# Side-chain swaps in a minibinder against a thioredoxin domain-containing protein

The target is a thioredoxin domain-containing protein from Mortierellaceae, or possibly one domain of it.

Target sequence: MVRDIKSLTEFQTLIASGRKIVVHFQKSLAEPCLRFVPKFEAFSQDHEGIEFVAVDIELLPEVARGAGIEAIPTVMAYDGKRVVHWHVGGGVDDLQYLIERFD

Starting binder sequence: SERERRQELVLAAARRHGRHLLRQELARRGLSLGSPEAKRLFAGFFRATLERFTRIAEAQPDVEFDDWPDPDAGLFDQ

Structure prediction before any mutation:
């Protein structure tokens, strides 16, 4: 299940939790992101213990800037409050590689 | 042209991301933006990011490079 982030505070609280988090930075009407969304959702259902979230970079530009997002779709992995890996593009093989970077 | 415009977006994105990486690295080292290391570190981050973003742009035509305003425009433009 992918949680849609609604505010900077919500995002900051989630990252501060220290959980394993995978973030899809997107523009919700952009075709590459629209094609990736169902793949990201399906992937999330197979990986309990990881919090999967989506951030719309137009709605939450300050979250995107703080994370250094310059292209979409981008997926970023947080573990222990720090970024452990990120990937530009909507590939499922890249998602598997990304979660393997978790401790 | 469309190719030229995309190349300009990639270059701008690489500059912005290079500065983002620089800020993180300077903070980690306890160094200021004025330190002698800053220009050298930025050059390395920029080159690596540009190579990465160029490969992405060539291989993945569906990826969009954002046209964010750059609050640090001109930093290290010498």
């Amino acid at each position: 299940m992918v949680r849609d982030i609604k505010s900077l505070t919500e995002f900051q609280t989630l990252i501060a939790s220290g959980r394993k988090i995978v973030v899809h930075f997107q523009k919700s009407l952009a075709e590459p992101c629209l094609r990736f969304v169902p793949k990201f959702e399906a992937f999330s259902q197979d990986h309990e213990g990881i919090e999967f979230v989506a951030v719309d970079i137009e709605l939450l530009p300050e979250v995107a800037r703080g994370a250094g997002i310059e292209a979409i779709p981008t997926v970023m992995a947080y573990d222990g409050k720090r970024v452990v890996h990120w990937h530009v593009g909507g590939g499922v093989d890249d998602l598997q590689y990304l979660i393997e970077r978790f401790d | 042209s469309e190719r030229e415009r995309r190349q300009e977006l990639v270059l701008a994105a690489a500059r912005r991301h290079g500065r983002h990486l620089l800020r993180q690295e300077l903070a980690r080292r306890g160094l200021s933006l004025g330190s002698p290391e800053a220009k050298r570190l930025f050059a390395g981050f920029f080159r690596a990011t540009l190579e990465r973003f160029t490969r992405i742009a060539e291989a993945q035509p569906d990826v969009e490079f954002d046209d964010w305003p750059d609050p640090d425009a001109g930093l290290f433009d010498q």

Every structure and outcome described here is a model's prediction, not an experimental result.

## Val63Leu

The predicted consequence of Val63Leu is much weaker binding. In the starting design, this binder loop valine rests against Val88 on a target strand. Leucine is just as hydrophobic, yet the mutant cannot be placed reliably on the target, which suggests that the site is sensitive to size or branching. Valine stays.

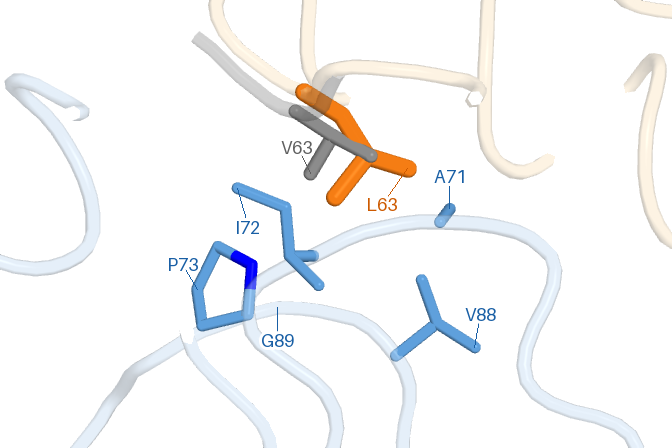
Val63Leu near target Ala71, Ile72 and Val88, with the old side chain gray, the new one orange and target residues blue. Here and below, any dashes link polar atoms that lie close in one sampled model; the text goes by what most predictions agree on, which may be fewer bonds.

## His20Phe

The thing to know about His20Phe is that it leaves the predicted interaction with the target about the same. From the binder's first helix, histidine lies against target Ala67 and Gly68. Phenylalanine keeps these contacts and also reaches Gly66. Either flat ring apparently suits this patch of small residues, and the starting design remains the current lead.

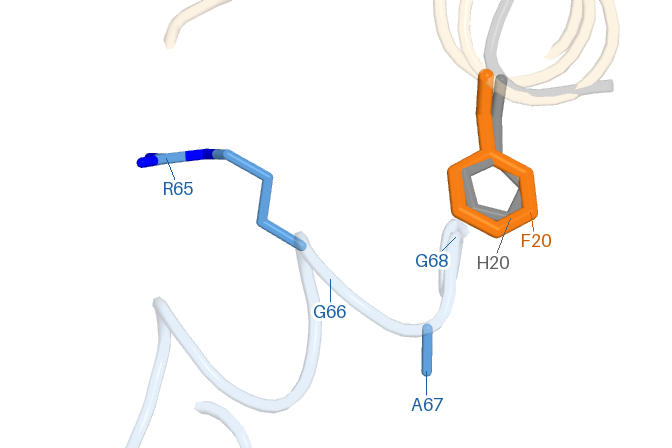
His20Phe beside target Gly66, Ala67 and Gly68.

## Phe53Val

As a result of Phe53Val, predicted affinity decreases sharply. Phenylalanine extends from the binder's second helix to target Glu70, whereas the valine mutant has no dependable binding arrangement. The shorter side chain may leave a gap at the interface or within the binder. The swap is dropped.

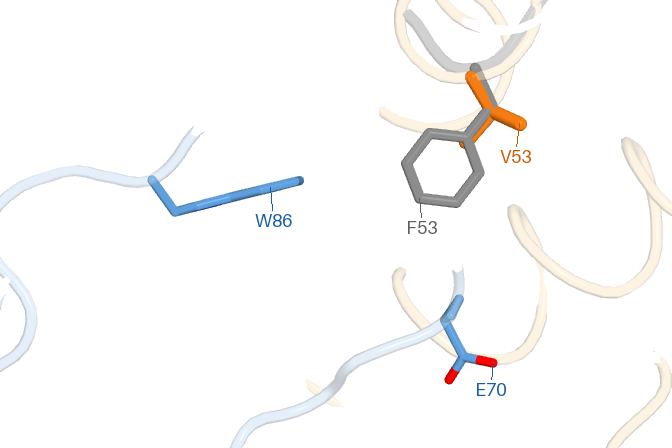
Phe53Val near target Glu70 and Trp86, with the mutant laid onto the earlier design's pose.

## Asp67Pro

The modelled consequence of Asp67Pro is stronger binding. Aspartate at this binder loop position makes no lasting contact. Proline nestles against target Ile57, Glu70, Ala71 and Ile72, and its backbone accepts a hydrogen bond from target Lys27. Its ring may also stiffen the loop while removing a negative charge near Glu70.

Nearby, binder Ala13 gains contact with Glu70, Phe53 loses it, and Asp66 gives up a salt bridge to Lys27. This mutant becomes the current lead.

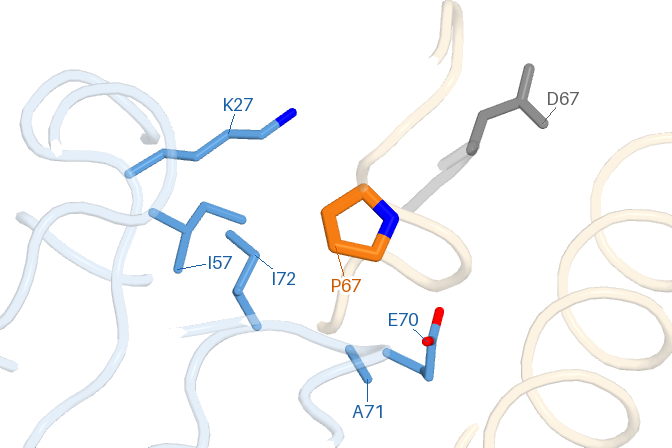
Asp67Pro among target Lys27, Ile57, Glu70, Ala71 and Ile72, with the old binder laid onto the new pose.

## Arg16Thr, Gln60Pro and Val63Met

Together, Arg16Thr, Gln60Pro and Val63Met are predicted to weaken the interaction greatly. In the current lead, first-helix Arg16 forms a salt bridge with target Glu70. In the binder loop, Gln60 grazes target Val88, Gly89 and Gly90, and Val63 meets Val88. The mutant's position is too uncertain to assign new contacts. Methionine may fit poorly, as leucine seems to, but no single swap can be blamed. None is kept.

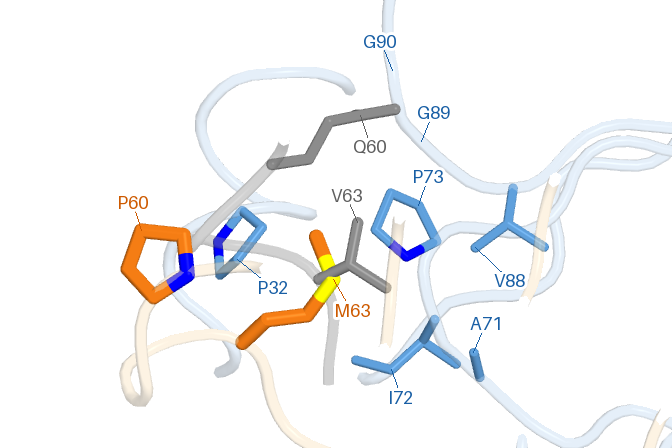
Val63Met and Gln60Pro near target Ile72, Val88, Gly89 and Gly90.

## His17Asn

With His17Asn, computed affinity decreases. Both side chains reach from the binder's first helix to hydrogen-bond with the backbone of target Gly68. Histidine also leans on target Trp86, whereas asparagine touches Glu70 instead, and binder His20 loses contact with target Ala67. The ring probably offers packing that a small amide cannot replace, so histidine stays.

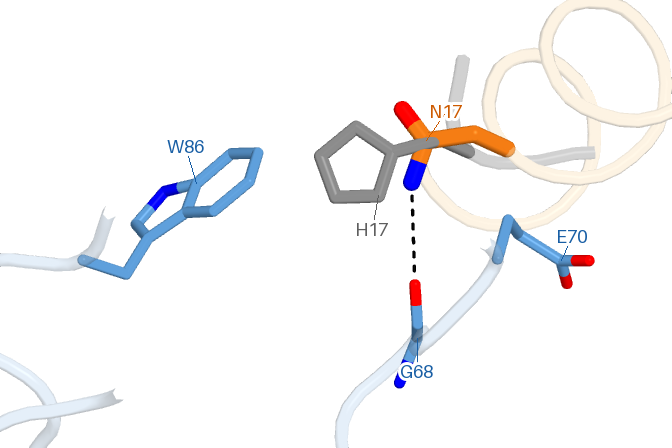
His17Asn beside target Gly68, Glu70 and Trp86.

## Arg16Tyr, Phe53Glu and Pro67Tyr

The expected consequence of Arg16Tyr, Phe53Glu and Pro67Tyr is far weaker binding. The swaps remove Arg16's salt bridge to target Glu70, replace the ring touching target Trp86 with an acid, and put a bulky residue in proline's niche by target Ile57 and Ala71. No trustworthy complex emerges, and the effects cannot be separated. The current lead is unchanged.

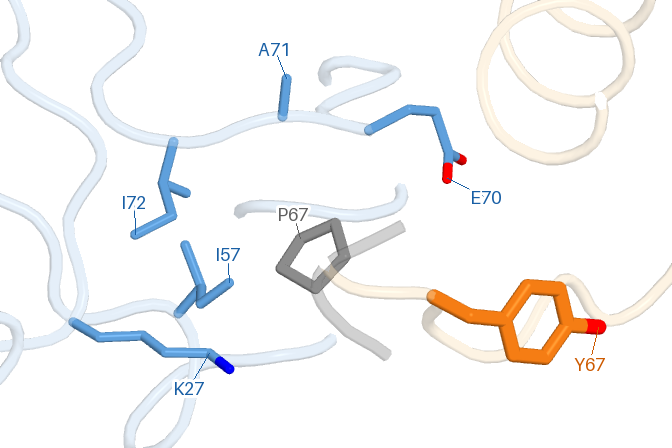
Pro67Tyr near target Ile57, Glu70, Ala71 and Ile72, with the mutant laid onto the earlier design's pose.

## Pro67Ala

The thing to know about Pro67Ala is that it greatly weakens the modelled interaction. Like the original aspartate, alanine holds no lasting contact, and the binder's Phe53 and Asp66 return to their starting partners, target Glu70 and Lys27. Since alanine is also uncharged, proline's advantage probably comes from its ring and constrained backbone more than from charge removal. Proline is retained.

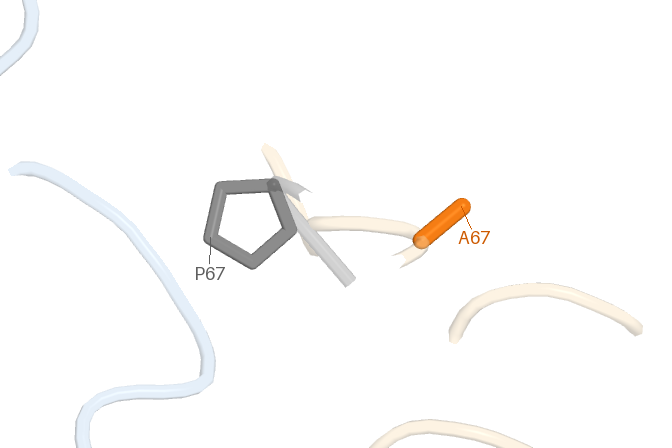
Pro67Ala, with the old binder laid onto the new pose and no target residue close enough to draw.

## Arg16Leu, Gly34Glu and Glu64Ile

As a result of Arg16Leu, Gly34Glu and Glu64Ile, predicted affinity increases. Leu16 still touches target Glu70 but cannot form a salt bridge, while binder His17 gains a hydrogen bond to that glutamate. Binder loop position 34 has no lasting target contact before or after.

At loop position 64, isoleucine keeps the contact and backbone hydrogen bond with target Ile72. It trades glutamate's salt bridge to target Lys27 for contact with Pro32, and binder Asp66 pairs with the lysine instead. This nonpolar packing is a plausible source of the gain, though the mutant does not isolate it. All three swaps enter the current lead.

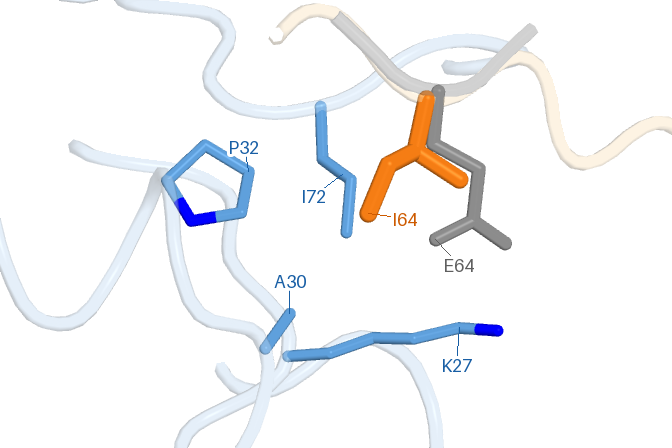
Glu64Ile among target Lys27, Ala30, Pro32 and Ile72.

## Leu16Tyr, Gln60Glu and Asp62Met

The predicted consequence of Leu16Tyr, Gln60Glu and Asp62Met is much weaker binding. Tyr16 adds contact with target Gly68, but binder His17 loses its hold on Glu70. Glu60 moves its hydrogen bond from the target backbone at Val88 to Gly90 and brings a negative charge near target Asp94. In the same binder loop, Met62 touches target Glu31 and Pro32 but forfeits aspartate's salt bridge to Arg35. Poorer charge matching could explain the decline, although the individual shares are unknown. The swaps are discarded.

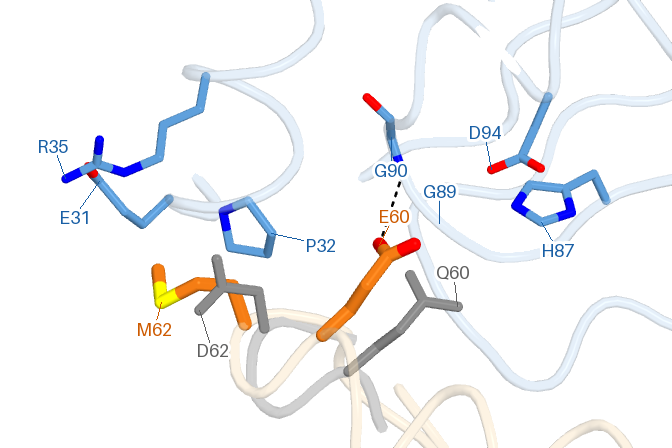
Gln60Glu and Asp62Met near target Pro32, Arg35, Gly90 and Asp94.

## Gln60Leu

On its own, Gln60Leu weakens the computed interaction with the target. Glutamine in the binder loop hydrogen-bonds to the backbone of target Val88, while leucine only brushes Val88 and Gly89. This exposed backbone seems better served by a neutral polar partner than by a hydrocarbon. Glutamine stays.

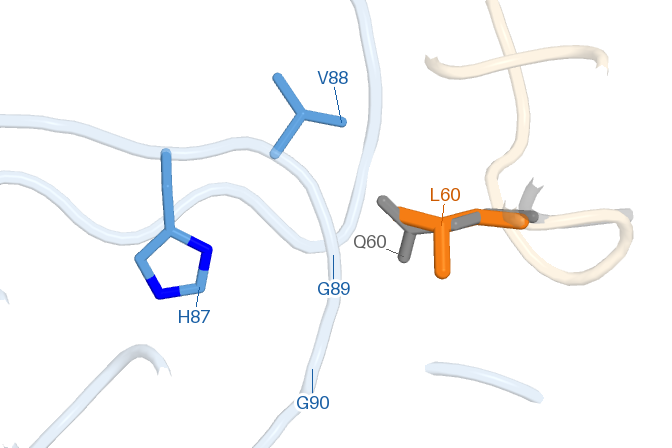
Gln60Leu beside target Val88, Gly89 and Gly90.

## Phe53Ser

With Phe53Ser, predicted affinity falls steeply. In the current lead, this second-helix ring only skims target Glu70 and Trp86. Serine makes a hydrogen bond to Glu70, but binder Leu16 loses its contact with that residue and His17 its hydrogen bond. Taken with the valine mutant, this suggests that phenylalanine's bulk supports the surrounding interface more than its light contacts imply. It is retained.

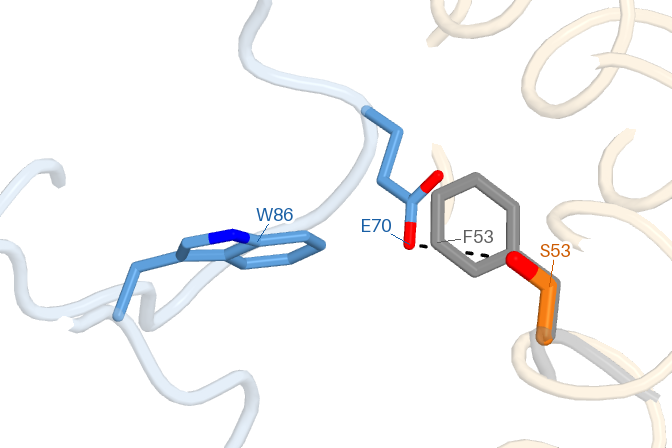
Phe53Ser beside target Glu70 and Trp86.

## Ile64Thr

The modelled consequence of Ile64Thr is severely weakened binding. Isoleucine in the binder loop lies against target Pro32 and Ile72, whereas the threonine mutant finds no reliable placement. Threonine has similar branching but may offer too little, lacking both isoleucine's nonpolar surface and the earlier glutamate's salt bridge to target Lys27. Isoleucine stays.

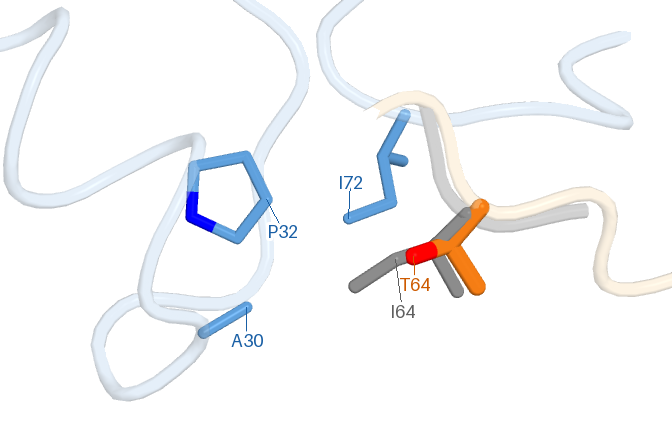
Ile64Thr near target Ala30, Pro32 and Ile72.

## Asp66Ile

The thing to know about Asp66Ile is that it strengthens the predicted interaction. The binder loop keeps its backbone hydrogen bond to target Glu70 but loses aspartate's salt bridge to Lys27. In exchange, isoleucine settles against target Ile57, Ile69, Glu70 and Ala71, and binder Trp68 gains a hydrogen bond to the Ile69 backbone. Covering this largely nonpolar patch appears to be worth more than the charge pair. The mutant becomes the current lead.

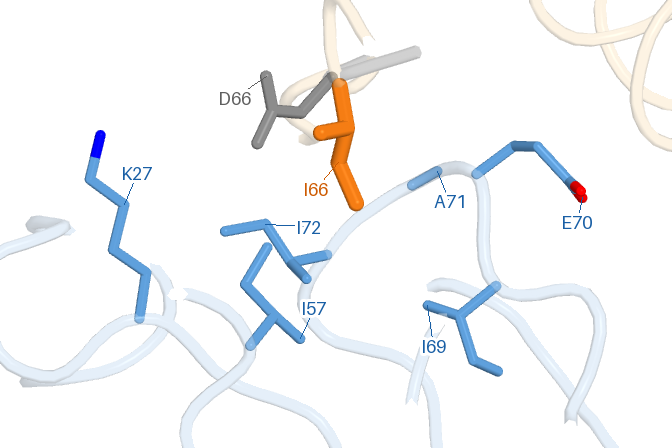
Asp66Ile among target Lys27, Ile57, Ile69, Glu70 and Ala71.

## Ile66Thr

As a result of Ile66Thr, expected affinity decreases. Threonine preserves the loop's backbone hydrogen bond to target Glu70 but loses the packing around target Ile57, Ile69 and Ala71. Branching alone seems insufficient without isoleucine's larger nonpolar surface. The swap is not kept.

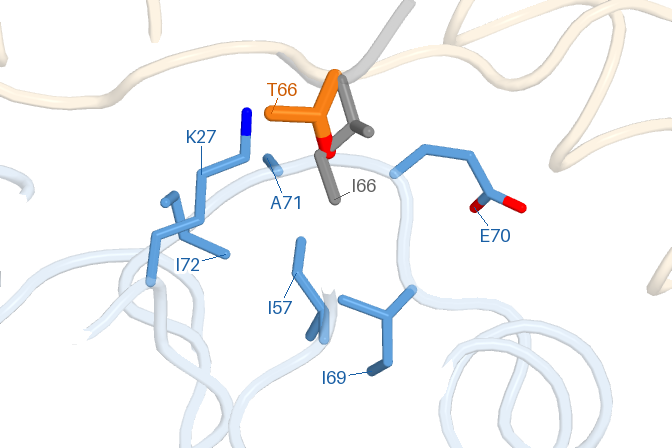
Ile66Thr near target Ile57, Ile69, Glu70 and Ala71.

## Leu16Arg

The computed consequence of Leu16Arg is stronger binding. Both residues touch target Glu70 from the binder's first helix, but arginine restores the original salt bridge. Binder His17 lets go of Glu70, and the backbone of binder Pro69 gains a hydrogen bond to target Arg65. Charge pairing probably drives the gain, which hints that the earlier mutant containing Arg16Leu improved despite that swap. Arginine rejoins the current lead.

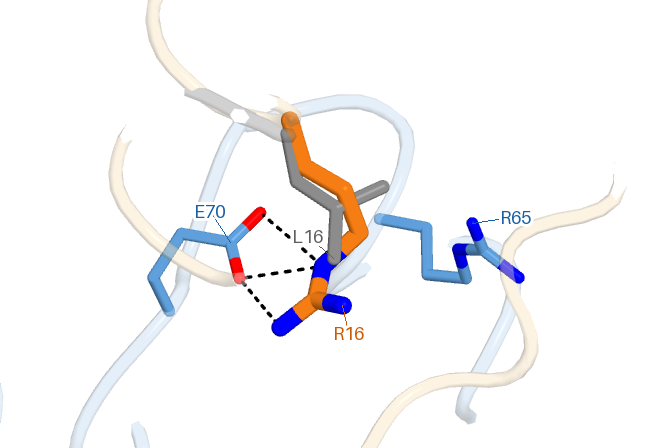
Leu16Arg with target Arg65 and Glu70.

## Trp68Arg

Trp68Arg is predicted to weaken the interaction with the target. Tryptophan in the binder loop covers Pro61, Ala64 and Arg65 on a target helix. Arginine keeps the hydrogen bond to the target's Ile69 backbone and adds a salt bridge to Glu70, but it abandons the helix, and binder Pro69 loses its bond to Arg65. The new charge pair apparently cannot replace the broad ring, so tryptophan stays.

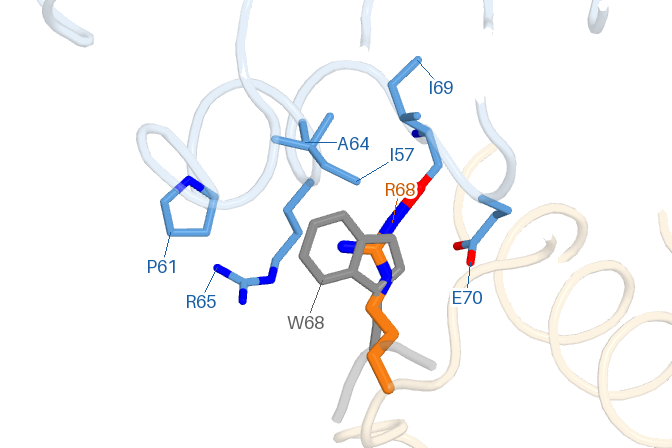
Trp68Arg near target Pro61, Ala64, Arg65, Ile69 and Glu70.

## Ile66Asn

As a result of Ile66Asn, modelled affinity decreases. Asparagine keeps the backbone hydrogen bond to target Glu70 and adds a side-chain one, but no longer touches target Ile57, Ile69 or Ala71. Binder Trp68 and Pro69 also release target Arg65. As with aspartate and threonine, a polar group seems a poor substitute for hydrophobic packing here. Isoleucine is retained.

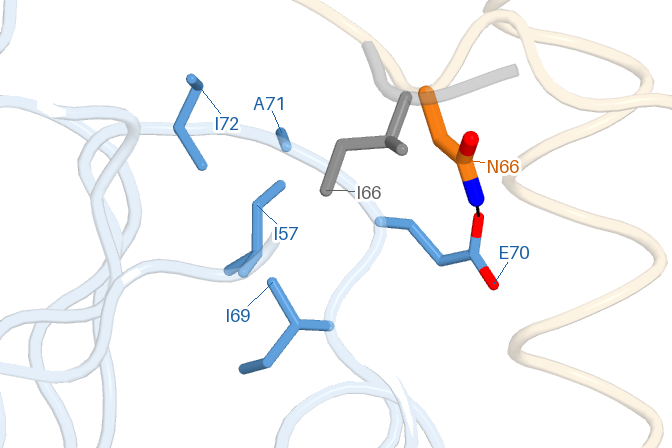
Ile66Asn near target Ile57, Ile69, Glu70 and Ala71.

## What the target wants from a binder

The best design carries Gly34Glu, Glu64Ile, Asp66Ile and Asp67Pro, with the original Arg16 restored. It is predicted to bind far better than the starting design, and its interface is modelled with confidence.

Final binder sequence: SERERRQELVLAAARRHGRHLLRQELARRGLSLESPEAKRLFAGFFRATLERFTRIAEAQPDVIFIPWPDPDAGLFDQ

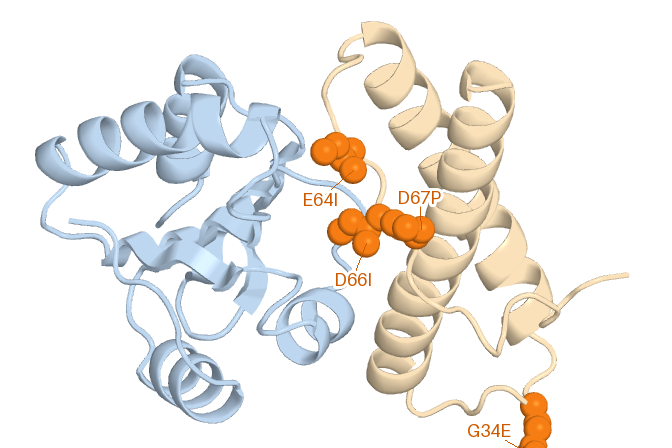
The final complex, with the target pale blue, the binder pale orange and side chains that differ from the start as orange spheres.

The predictions favor a binder loop that hydrogen-bonds to the target backbone at Glu70 and Ile72, with nonpolar side chains packed alongside. Binder Ile64 meets target Pro32 and Ile72, Ile66 covers the patch around target Ile57, Ile69 and Ala71, and Trp68 lies on the neighboring target helix. Compact Val63 suits target Val88. Proline is favored at binder position 67, perhaps for shaping the loop, since it holds no steady target contact in the final model.

Around this loop, the models favor binder Arg16 opposite target Glu70, Gln60 at the target's Val88 backbone, and the rings of His17 and Phe53 beside target Trp86. Binder Asp62 pairs with target Arg35, though its value is not tested alone. Binder position 20 accepts histidine or phenylalanine, and Glu34 has no demonstrated role.

The predictions argue against shrinking binder residue 53, lengthening 63, replacing the proline at 67, or putting small polar side chains at 64 and 66. They also disfavor gaining a hydrogen bond or salt bridge to target Glu70 at the cost of a well-placed ring or hydrophobic side chain.